# Designing a minibinder for a DUF4242 protein

The target is a DUF4242 domain-containing protein from Actinophytocola sp., possibly just one domain of it. The site spans a β-sheet face, its edge strand and nearby helical segments.

Target sequence: MREAARYVSVGQVIRSYLVECYWPGVTTAAYAETVDRVAATALPADGGVRFLGSLLVPVDEVVFYRFSGQSRTDVERACTAAELPFQRVLEYVTTAPTPHPA

Starting binder, 79 residues: EEEEEEEEERRRRRRRRLRRHLAPYLPILEELRAAAANGDEDDDVYYYVVDQNGDVVLLFRRGDLDDVIEIFRALIRED

The two are predicted to dock like this:
Amino acid sequence: MREAARYVSVGQVIRSYLVECYWPGVTTAAYAETVDRVAATALPADGGVRFLGSLLVPVDEVVFYRFSGQSRTDVERACTAAELPFQRVLEYVTTAPTPHPA
Amino acid sequence: EEEEEEEEERRRRRRRRLRRHLAPYLPILEELRAAAANGDEDDDVYYYVVDQNGDVVLLFRRGDLDDVIEIFRALIRED
């Protein structure tokens, strides 16, 4: 399958955060309720934190949340304010290597 | 050797198990993204990815599929 070309600005750095939450006893209903609450909650805009998406892995009883933000501390603060318990926050950075719009 | 060291080792083993469990699903998620690009399904519907026994392995909103793929890439790349 062929995909259309994508356009991304040169040198743009996108900071993403993966929040890992082990949740013993998690159910699909509890997970969906939590995701709906986080998606509807206004996270602190002064920190620039945005909720991007999440994943439940039921067998391993773990939930992952993705955020964008300025720092790990800002994401941790947003998670605490949203009452999301977490065990680990991983920062990673994506740089766009394609400078030419087609 | 203390309680903290033992707990950190347990966390490392748990993460390795998790990576091994999830890694085979990344190609399936990429195929799903290609198929979903041609569809009109609402972003708020949930996708259930199941194993051969019918047990749910992954649960996420359709609108989160790109982020789920990035979650997988981050987990695999960590080691």
């Amino acid at each position: 399958m062929r995909e259309a070309a994508r356009y991304v600005s040169v040198g743009q750095v996108i900071r993403s955060y993966l929040v890992e939450c082990y949740w013993p006893g998690v159910t699909t209903a509890a997970y969906a309720e939590t995701v709906d609450r986080v998606a509807a909650t206004a996270l602190p805009a002064d920190g620039g934190v945005r909720f991007l998406g999440s994943l439940l892995v039921p067998v391993d009883e773990v939930v992952f949340y993705r955020f964008s933000g300025q720092s790990r501390t800002d994401v941790e603060r947003a998670c605490t304010a949203a009452e999301l318990p977490f065990q680990r926050v991983l920062e990673y950075v994506t740089t766009a290597p394609t400078p030419h719009p087609a | 050797e203390e309680e903290e060291e033992e707990e950190e080792e347990r966390r490392r083993r748990r993460r390795r198990r998790l990576r091994r469990h999830l890694a085979p699903y990344l190609p399936i998620l990429e195929e799903l993204r290609a198929a979903a690009a041609n569809g009109d399904e609402d972003d708020d519907v949930y996708y259930y990815v199941v194993d051969q026994n019918g047990d749910v392995v992954l649960l996420f909103r359709r609108g989160d599929l790109d982020d789920v793929i990035e979650i997988f890439r981050a987990l695999i790349r960590e080691d």

The binder lays its second strand along target L55 and L56, with a helix reaching toward target D60 and another crossing target F64 and R66. Every structure and change in binding here is computed, not measured.

Each variant is compared with the working design, the best so far. Mutations always belong to the binder, and target residues are marked as such.

## 1. Positions 58, 59, 71 and 77

Problem: Is the variant with L58→Q, L59→H, I71→V and R77→M predicted to bind more tightly than the start?

Solution: No, predicted binding is far weaker, and the start stays. Originally, L58 and I71 touch target L55, L59 pairs with the target's edge strand, and R77 grazes target Y92. The variant has no reliable pose, so its contacts are unknown. Polar replacements for the strand's leucines are plausible but unproven culprits.

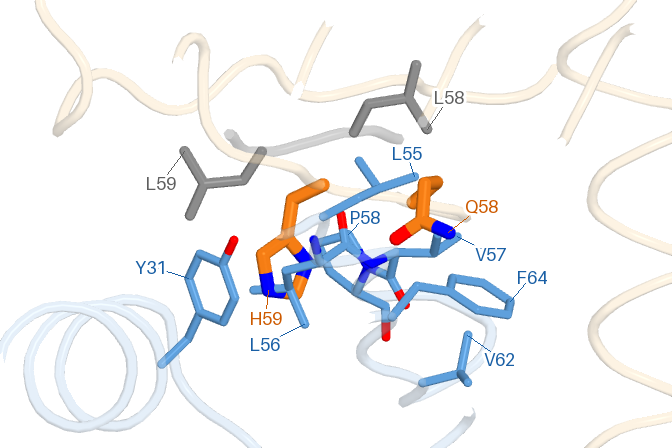
L59→H and L58→Q overlaid on the earlier pose near target Y31, L55 and L56, with old side chains gray, new ones orange and target residues blue. These views use one predicted model apiece and draw its polar contacts as dashes; the description keeps to bonds found in a majority of the models.

## 2. Positions 40, 41, 46 and 59

Problem: Sorry to bother you, but are D40→G, E41→L, Y46→E and L59→Y together predicted to favor binding?

Solution: No, the prediction is unfavorable, and the set is dropped. Y59 keeps the leucine's contacts with target T28, Y31 and L56, while loop positions 40 and 41 stay off the interface. Y46 brushes target Y31, A32 and V35, but E46 brushes only A32. These small differences leave the loss largely unexplained.

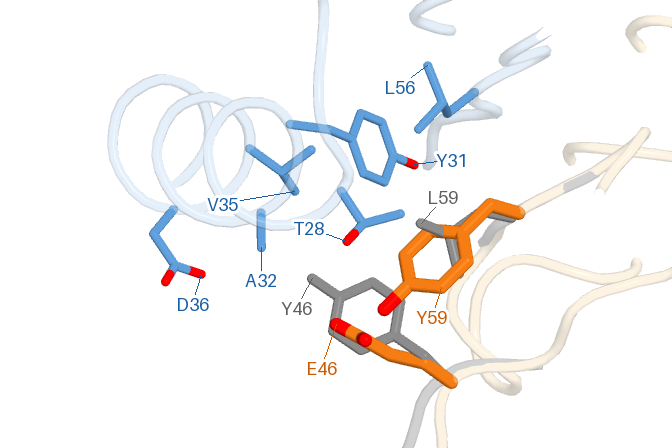
L59→Y and Y46→E near target T28, Y31, A32, V35 and L56.

## 3. Position 71

Problem: Is it true that I71→V would leave predicted binding unaffected?

Solution: No, predicted binding drops, so isoleucine stays. I71 nestles among target L18, L55, F64 and R66. Valine, a carbon shorter, no longer reaches target L55, and binder D67 loses touch with target G53. This mostly hydrophobic patch seems to need the fuller side chain.

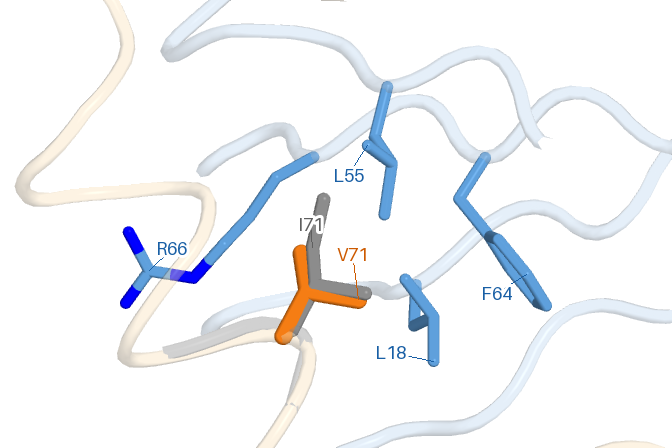
I71→V among target L18, L55, F64 and R66.

## 4. Positions 58, 67, 70 and 75

Problem: Does the variant with L58→V, D67→E, E70→D and L75→S bind more tightly in the model?

Solution: No, modelled binding is far weaker, and nothing is kept. V58 still meets target L55, and E67 and D70 both form salt bridges with target R66. However, small, polar S75 gives up the leucine's contacts with target L18 and F64, and binder L18 and L22 lose packing too. The salt bridges apparently cannot make up for lost hydrophobic contact.

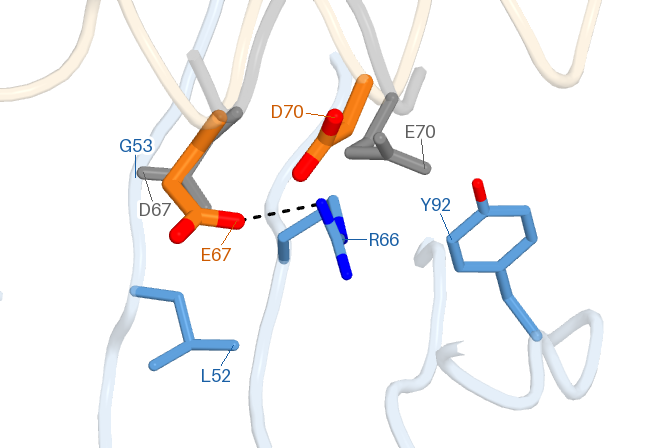
D67→E and E70→D near target L52, G53 and R66.

## 5. Position 67

Problem: Could you say whether D67→S is expected to favor binding?

Solution: Yes, it is predicted to be favorable, and S67 enters the working design. Aspartate's salt bridge with target R66 disappears, but serine still touches target G53 and R66 and hydrogen-bonds to the backbone of target L52. Binder Y46 also gains hydrogen bonds to target A32 and D36. A small hydroxyl may fit against this backbone better than a carboxylate, which is costly to strip of water.

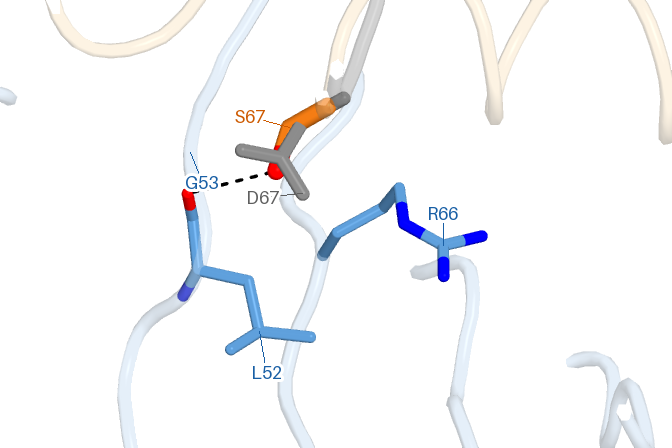
D67→S beside target L52, G53 and R66.

## 6. Positions 59, 74 and 79

Problem: Would L59→Y, A74→V and D79→N leave predicted binding unaffected?

Solution: No, predicted binding rises, and all three are carried forward. Alanine at 74 touches target Y92, while the larger valine also reaches target L18. Y59 preserves the leucine's contacts, position 79 remains unengaged, and Y46 loses its recent hydrogen bonds. Better hydrophobic filling by V74 is a reasonable explanation, though it is not tested alone.

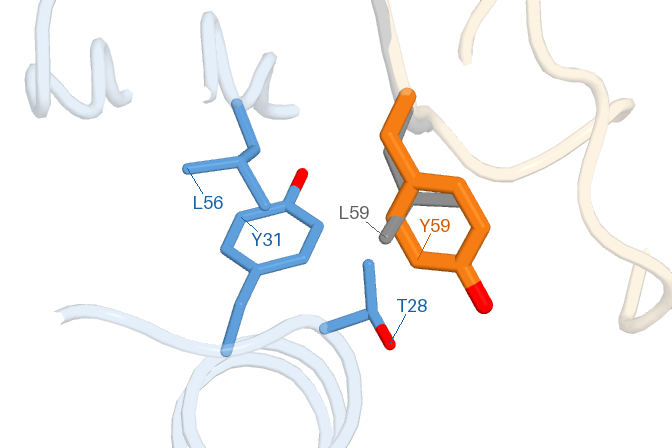
L59→Y beside target T28, Y31 and L56.

## 7. Position 37

Problem: Is the A37→E variant predicted to bind more tightly than the working design?

Solution: No, predicted binding is essentially unchanged, and A37 stays. Neither side chain makes lasting contact with the target from this spot in the first helix, so the new charge presumably has little to act on.

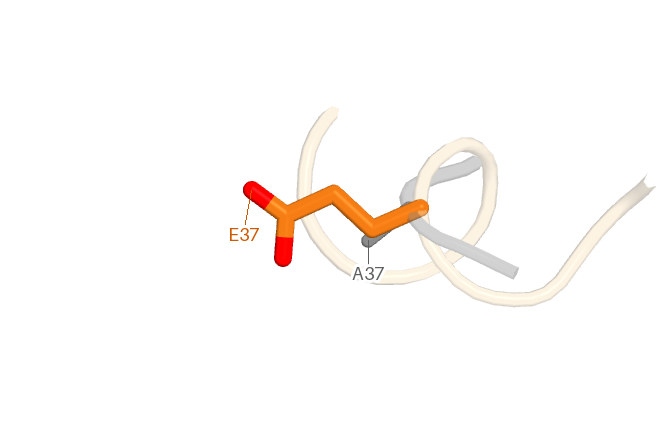
A37→E, with no target residue close enough to draw.

## 8. Positions 8, 15 and 72

Problem: May I ask whether E8→A, R15→Y and F72→Y are predicted to favor binding?

Solution: No, they are computed to be unfavorable together and are discarded. Position 8 is off the interface. Y15 removes a positive charge near target R88, hydrogen-bonds to target E20 and touches target F64. But Y72 loses the phenylalanine's contact with target L55, and binder R14 and L18 lose contacts. A hydroxyl may suit position 72 poorly, though the cause is not isolated.

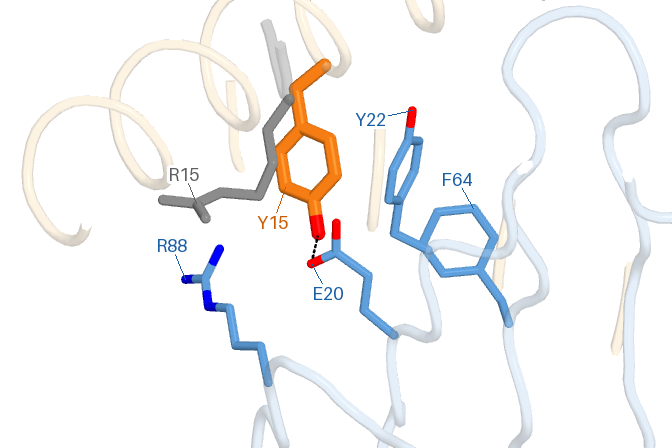
R15→Y near target E20, Y22, F64 and R88.

## 9. Positions 18, 21 and 24

Problem: Is it true that L18→I, H21→I and P24→E would leave modelled binding unaffected?

Solution: Yes, the prediction is essentially level, and the working design stands. I18 keeps the leucine's contacts with target D60, V62 and F64 and adds V57. I21 forfeits the histidine's hydrogen bond to target D60, and position 24 stays uninvolved. Elsewhere, binder R15 gains a salt bridge with target E20 while L22 and F72 lose packing, so gains and losses may cancel.

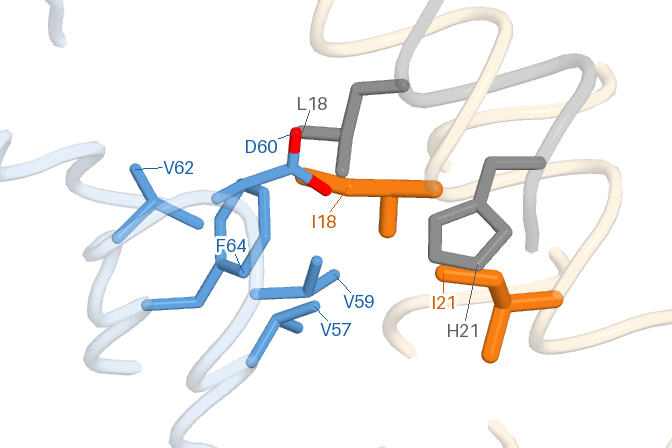
L18→I and H21→I near target V57, V59, D60, V62 and F64.

## 10. Position 11

Problem: Does the R11→N variant bind more tightly in the model?

Solution: No, modelled binding is about the same, so R11 remains. Neither arginine nor asparagine engages the target steadily from here in the first helix, suggesting that this charge matters little.

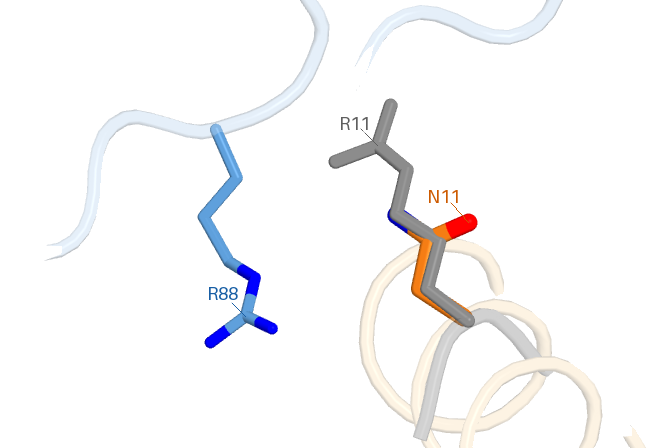
R11→N with target R88.

## 11. Positions 11, 67 and 68

Problem: Sorry to trouble you, but are R11→K, S67→D and V68→I expected to favor binding?

Solution: No, the prediction is unfavorable, and they are set aside. K11 stays off the target, and I68 adds target S54 to the valine's contact with target L55. D67 restores the salt bridge to target R66 but loses serine's hydrogen bond to the target L52 backbone. This reversal is the likeliest cause, given variant 5.

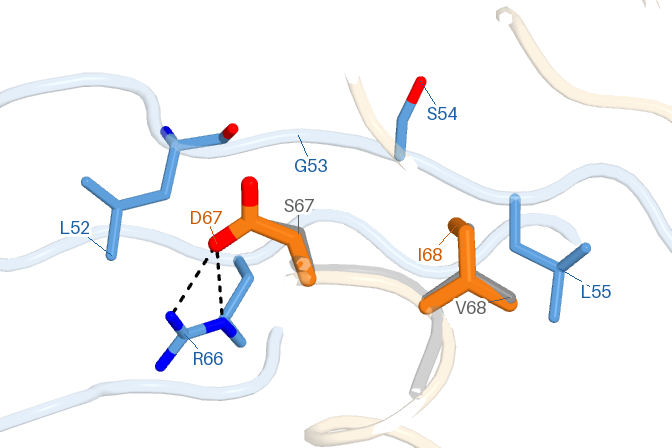
S67→D and V68→I near target L52, G53, S54, L55 and R66.

## 12. Positions 58, 71 and 72

Problem: Would L58→K, I71→M and F72→M leave predicted binding unaffected?

Solution: No, predicted binding drops, and none is adopted. K58 and M72 still touch target L55, but M71 trades that contact for target S54. Binder R14, L18 and L22 also lose contacts. As with valine, position 71 misses target L55, hinting that isoleucine's shape matters, although the charge at 58 could contribute.

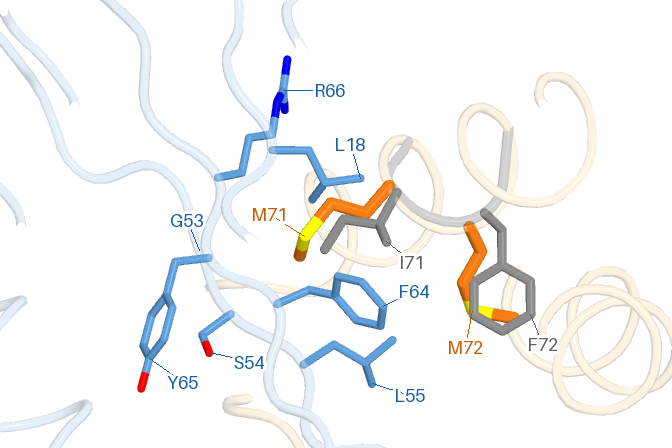
I71→M and F72→M near target L18, S54, L55, F64 and R66.

## 13. Position 11

Problem: Is the R11→Q variant predicted to bind more tightly?

Solution: No, predicted binding hardly changes, and R11 is retained. Arginine has no steady partner, and glutamine only skims target Y22, apparently too lightly to matter.

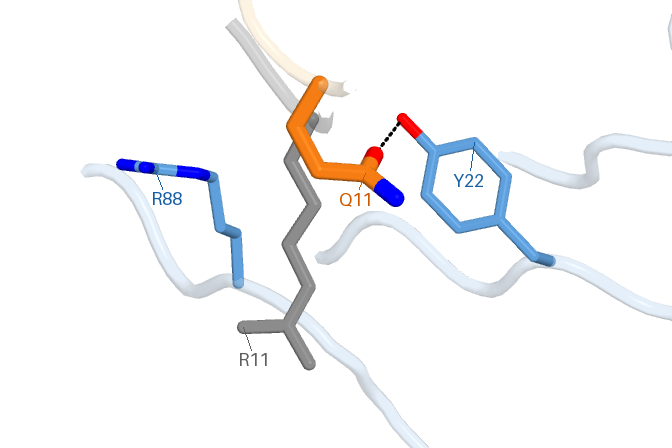
R11→Q near target Y22 and R88.

## 14. Position 58

Problem: Could you tell me whether L58→I is predicted to favor binding?

Solution: It is computed to be neutral, so L58 stays. Both side chains rest on target L55, as their similar size and hydrophobicity would suggest. Binder R14 loses its hydrogen bond to the target D60 backbone at no evident cost.

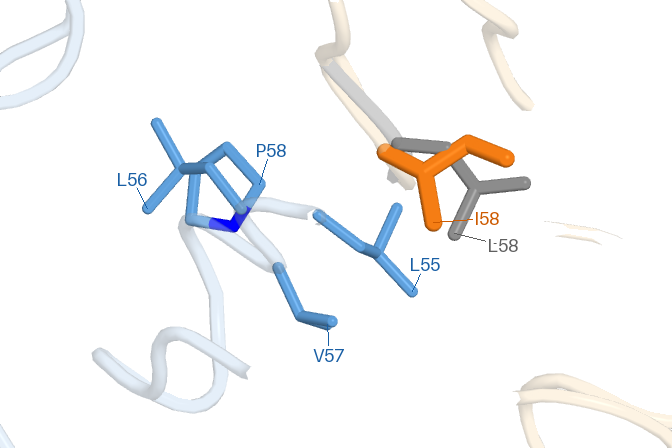
L58→I beside target L55, L56, V57 and P58.

## 15. Positions 14, 56 and 75

Problem: Is it true that R14→L, V56→F and L75→W would leave predicted binding unaffected?

Solution: No, predicted binding falls, and the working design holds. L14 loses the arginine's contacts with target Y22 and D60. F56 still touches target P58 and adds a backbone hydrogen bond with target V59. W75 keeps target L18 and F64 and hydrogen-bonds to target E20. The loss at 14 or the added bulk may outweigh these gains, but the contacts do not settle it.

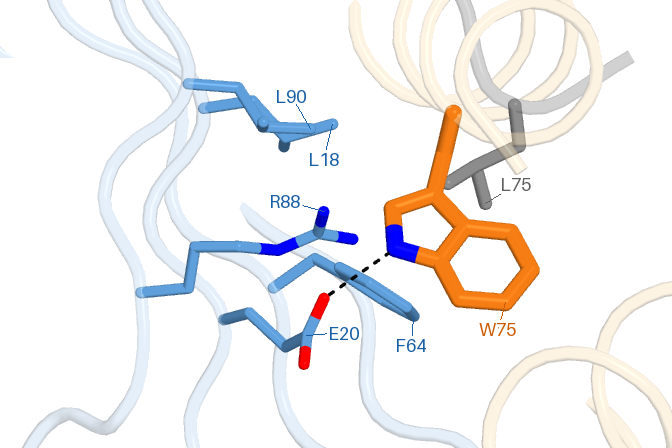
L75→W among target L18, E20, F64, R88 and L90.

## 16. Positions 18, 48, 55 and 63

Problem: Does the variant with L18→I, Y48→K, D55→R and G63→R bind more tightly in the model?

Solution: Yes, it is predicted to bind more tightly and becomes the working design. The contacts do not explain why. I18 keeps target D60 but loses V62 and F64. Positions 48, 55 and 63 start without steady contacts, and only R55 comes to graze the target, at V59. Added positive charge might improve long-range electrostatics, but that is speculation.

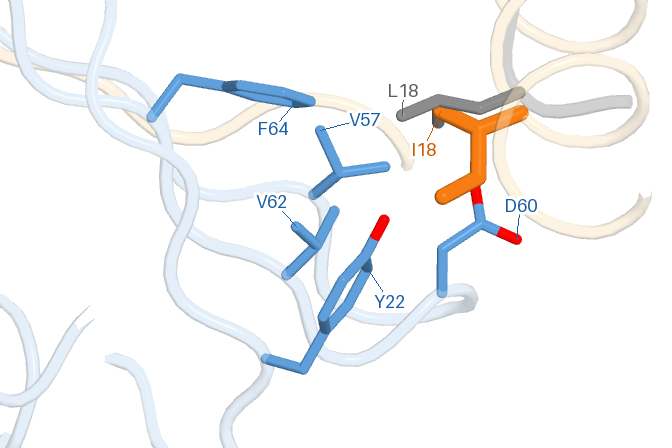
L18→I near target Y22, V57, D60, V62 and F64.

## 17. Positions 21, 28, 62 and 79

Problem: Pardon the question, but are H21→I, I28→A, R62→K and N79→Q expected to favor binding?

Solution: No, the prediction is unfavorable, and all are dropped. H21 now leans on target V59, a contact I21 lacks. The other positions touch nothing steadily, before or after. Binder R14 and R17 gain salt bridges, but L22 leaves target V57. A shifted first helix may be responsible.

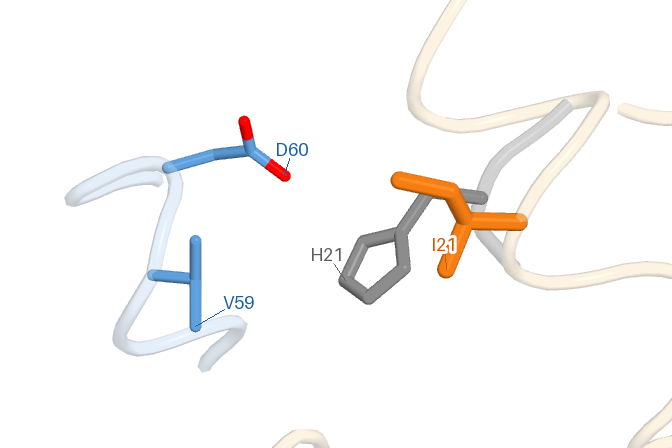
H21→I near target V59 and D60.

## 18. Positions 21, 37 and 78

Problem: Would H21→I, A37→E and E78→A leave predicted binding unaffected?

Solution: No, predicted binding drops, so the working design is unchanged. I21 again loses target V59, position 37 stays clear, and A78 removes the glutamate's salt bridge with target R88. Either loss could matter, although H21→I is tolerated in variant 9, among different mutations.

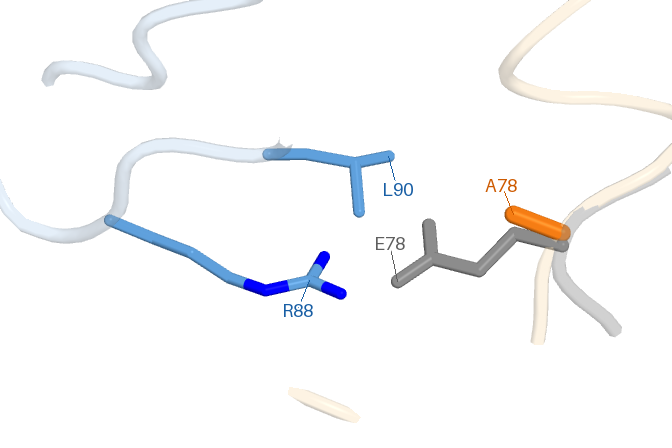
E78→A near target R88 and L90.

## What the predictions favor

The best design is variant 16, predicted to bind far better than the start. It carries L18→I, Y48→K, D55→R, L59→Y, G63→R, D67→S, A74→V and D79→N.

Final sequence: EEEEEEEEERRRRRRRRIRRHLAPYLPILEELRAAAANGDEDDDVYYKVVDQNGRVVLYFRRRDLDSVIEIFRVLIREN

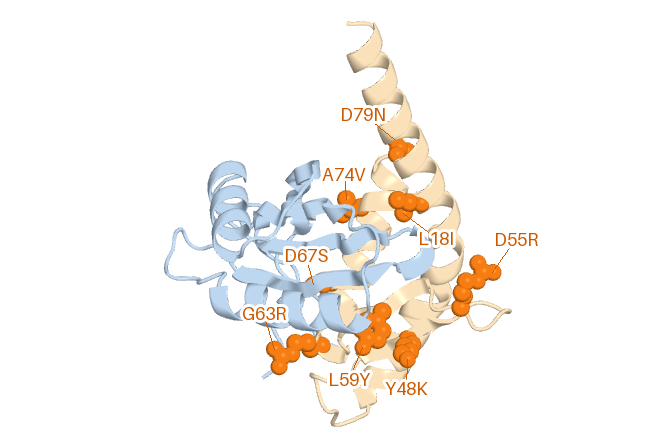
The final complex, with the target pale blue, the binder pale orange and side chains that differ from the start as orange spheres.

The predictions favor hydrophobic cover over target L18, L55 and F64, supplied by binder L58, F60, V68, I71, F72, V74 and L75. Isoleucine is preferred at 71, while 58 accepts leucine or isoleucine. Leucine or tyrosine at 59 maintains the backbone pairing with target L56.

At 67, the predictions favor a small serine bonded to the target L52 backbone over an acid paired with target R66. At the rim, the best design keeps R14 by target Y22 and D60, I18 by target D60, H21 by target V59 and E78 by target R88, though their separate contributions are uncertain. Positions 11 and 37 tolerate the single mutations tried.

The predictions argue against shortening I71 and, less certainly because other mutations come along, against polar side chains at 58, 72 or 75. Extra salt bridges and hydrogen bonds are no guarantee of better predicted binding.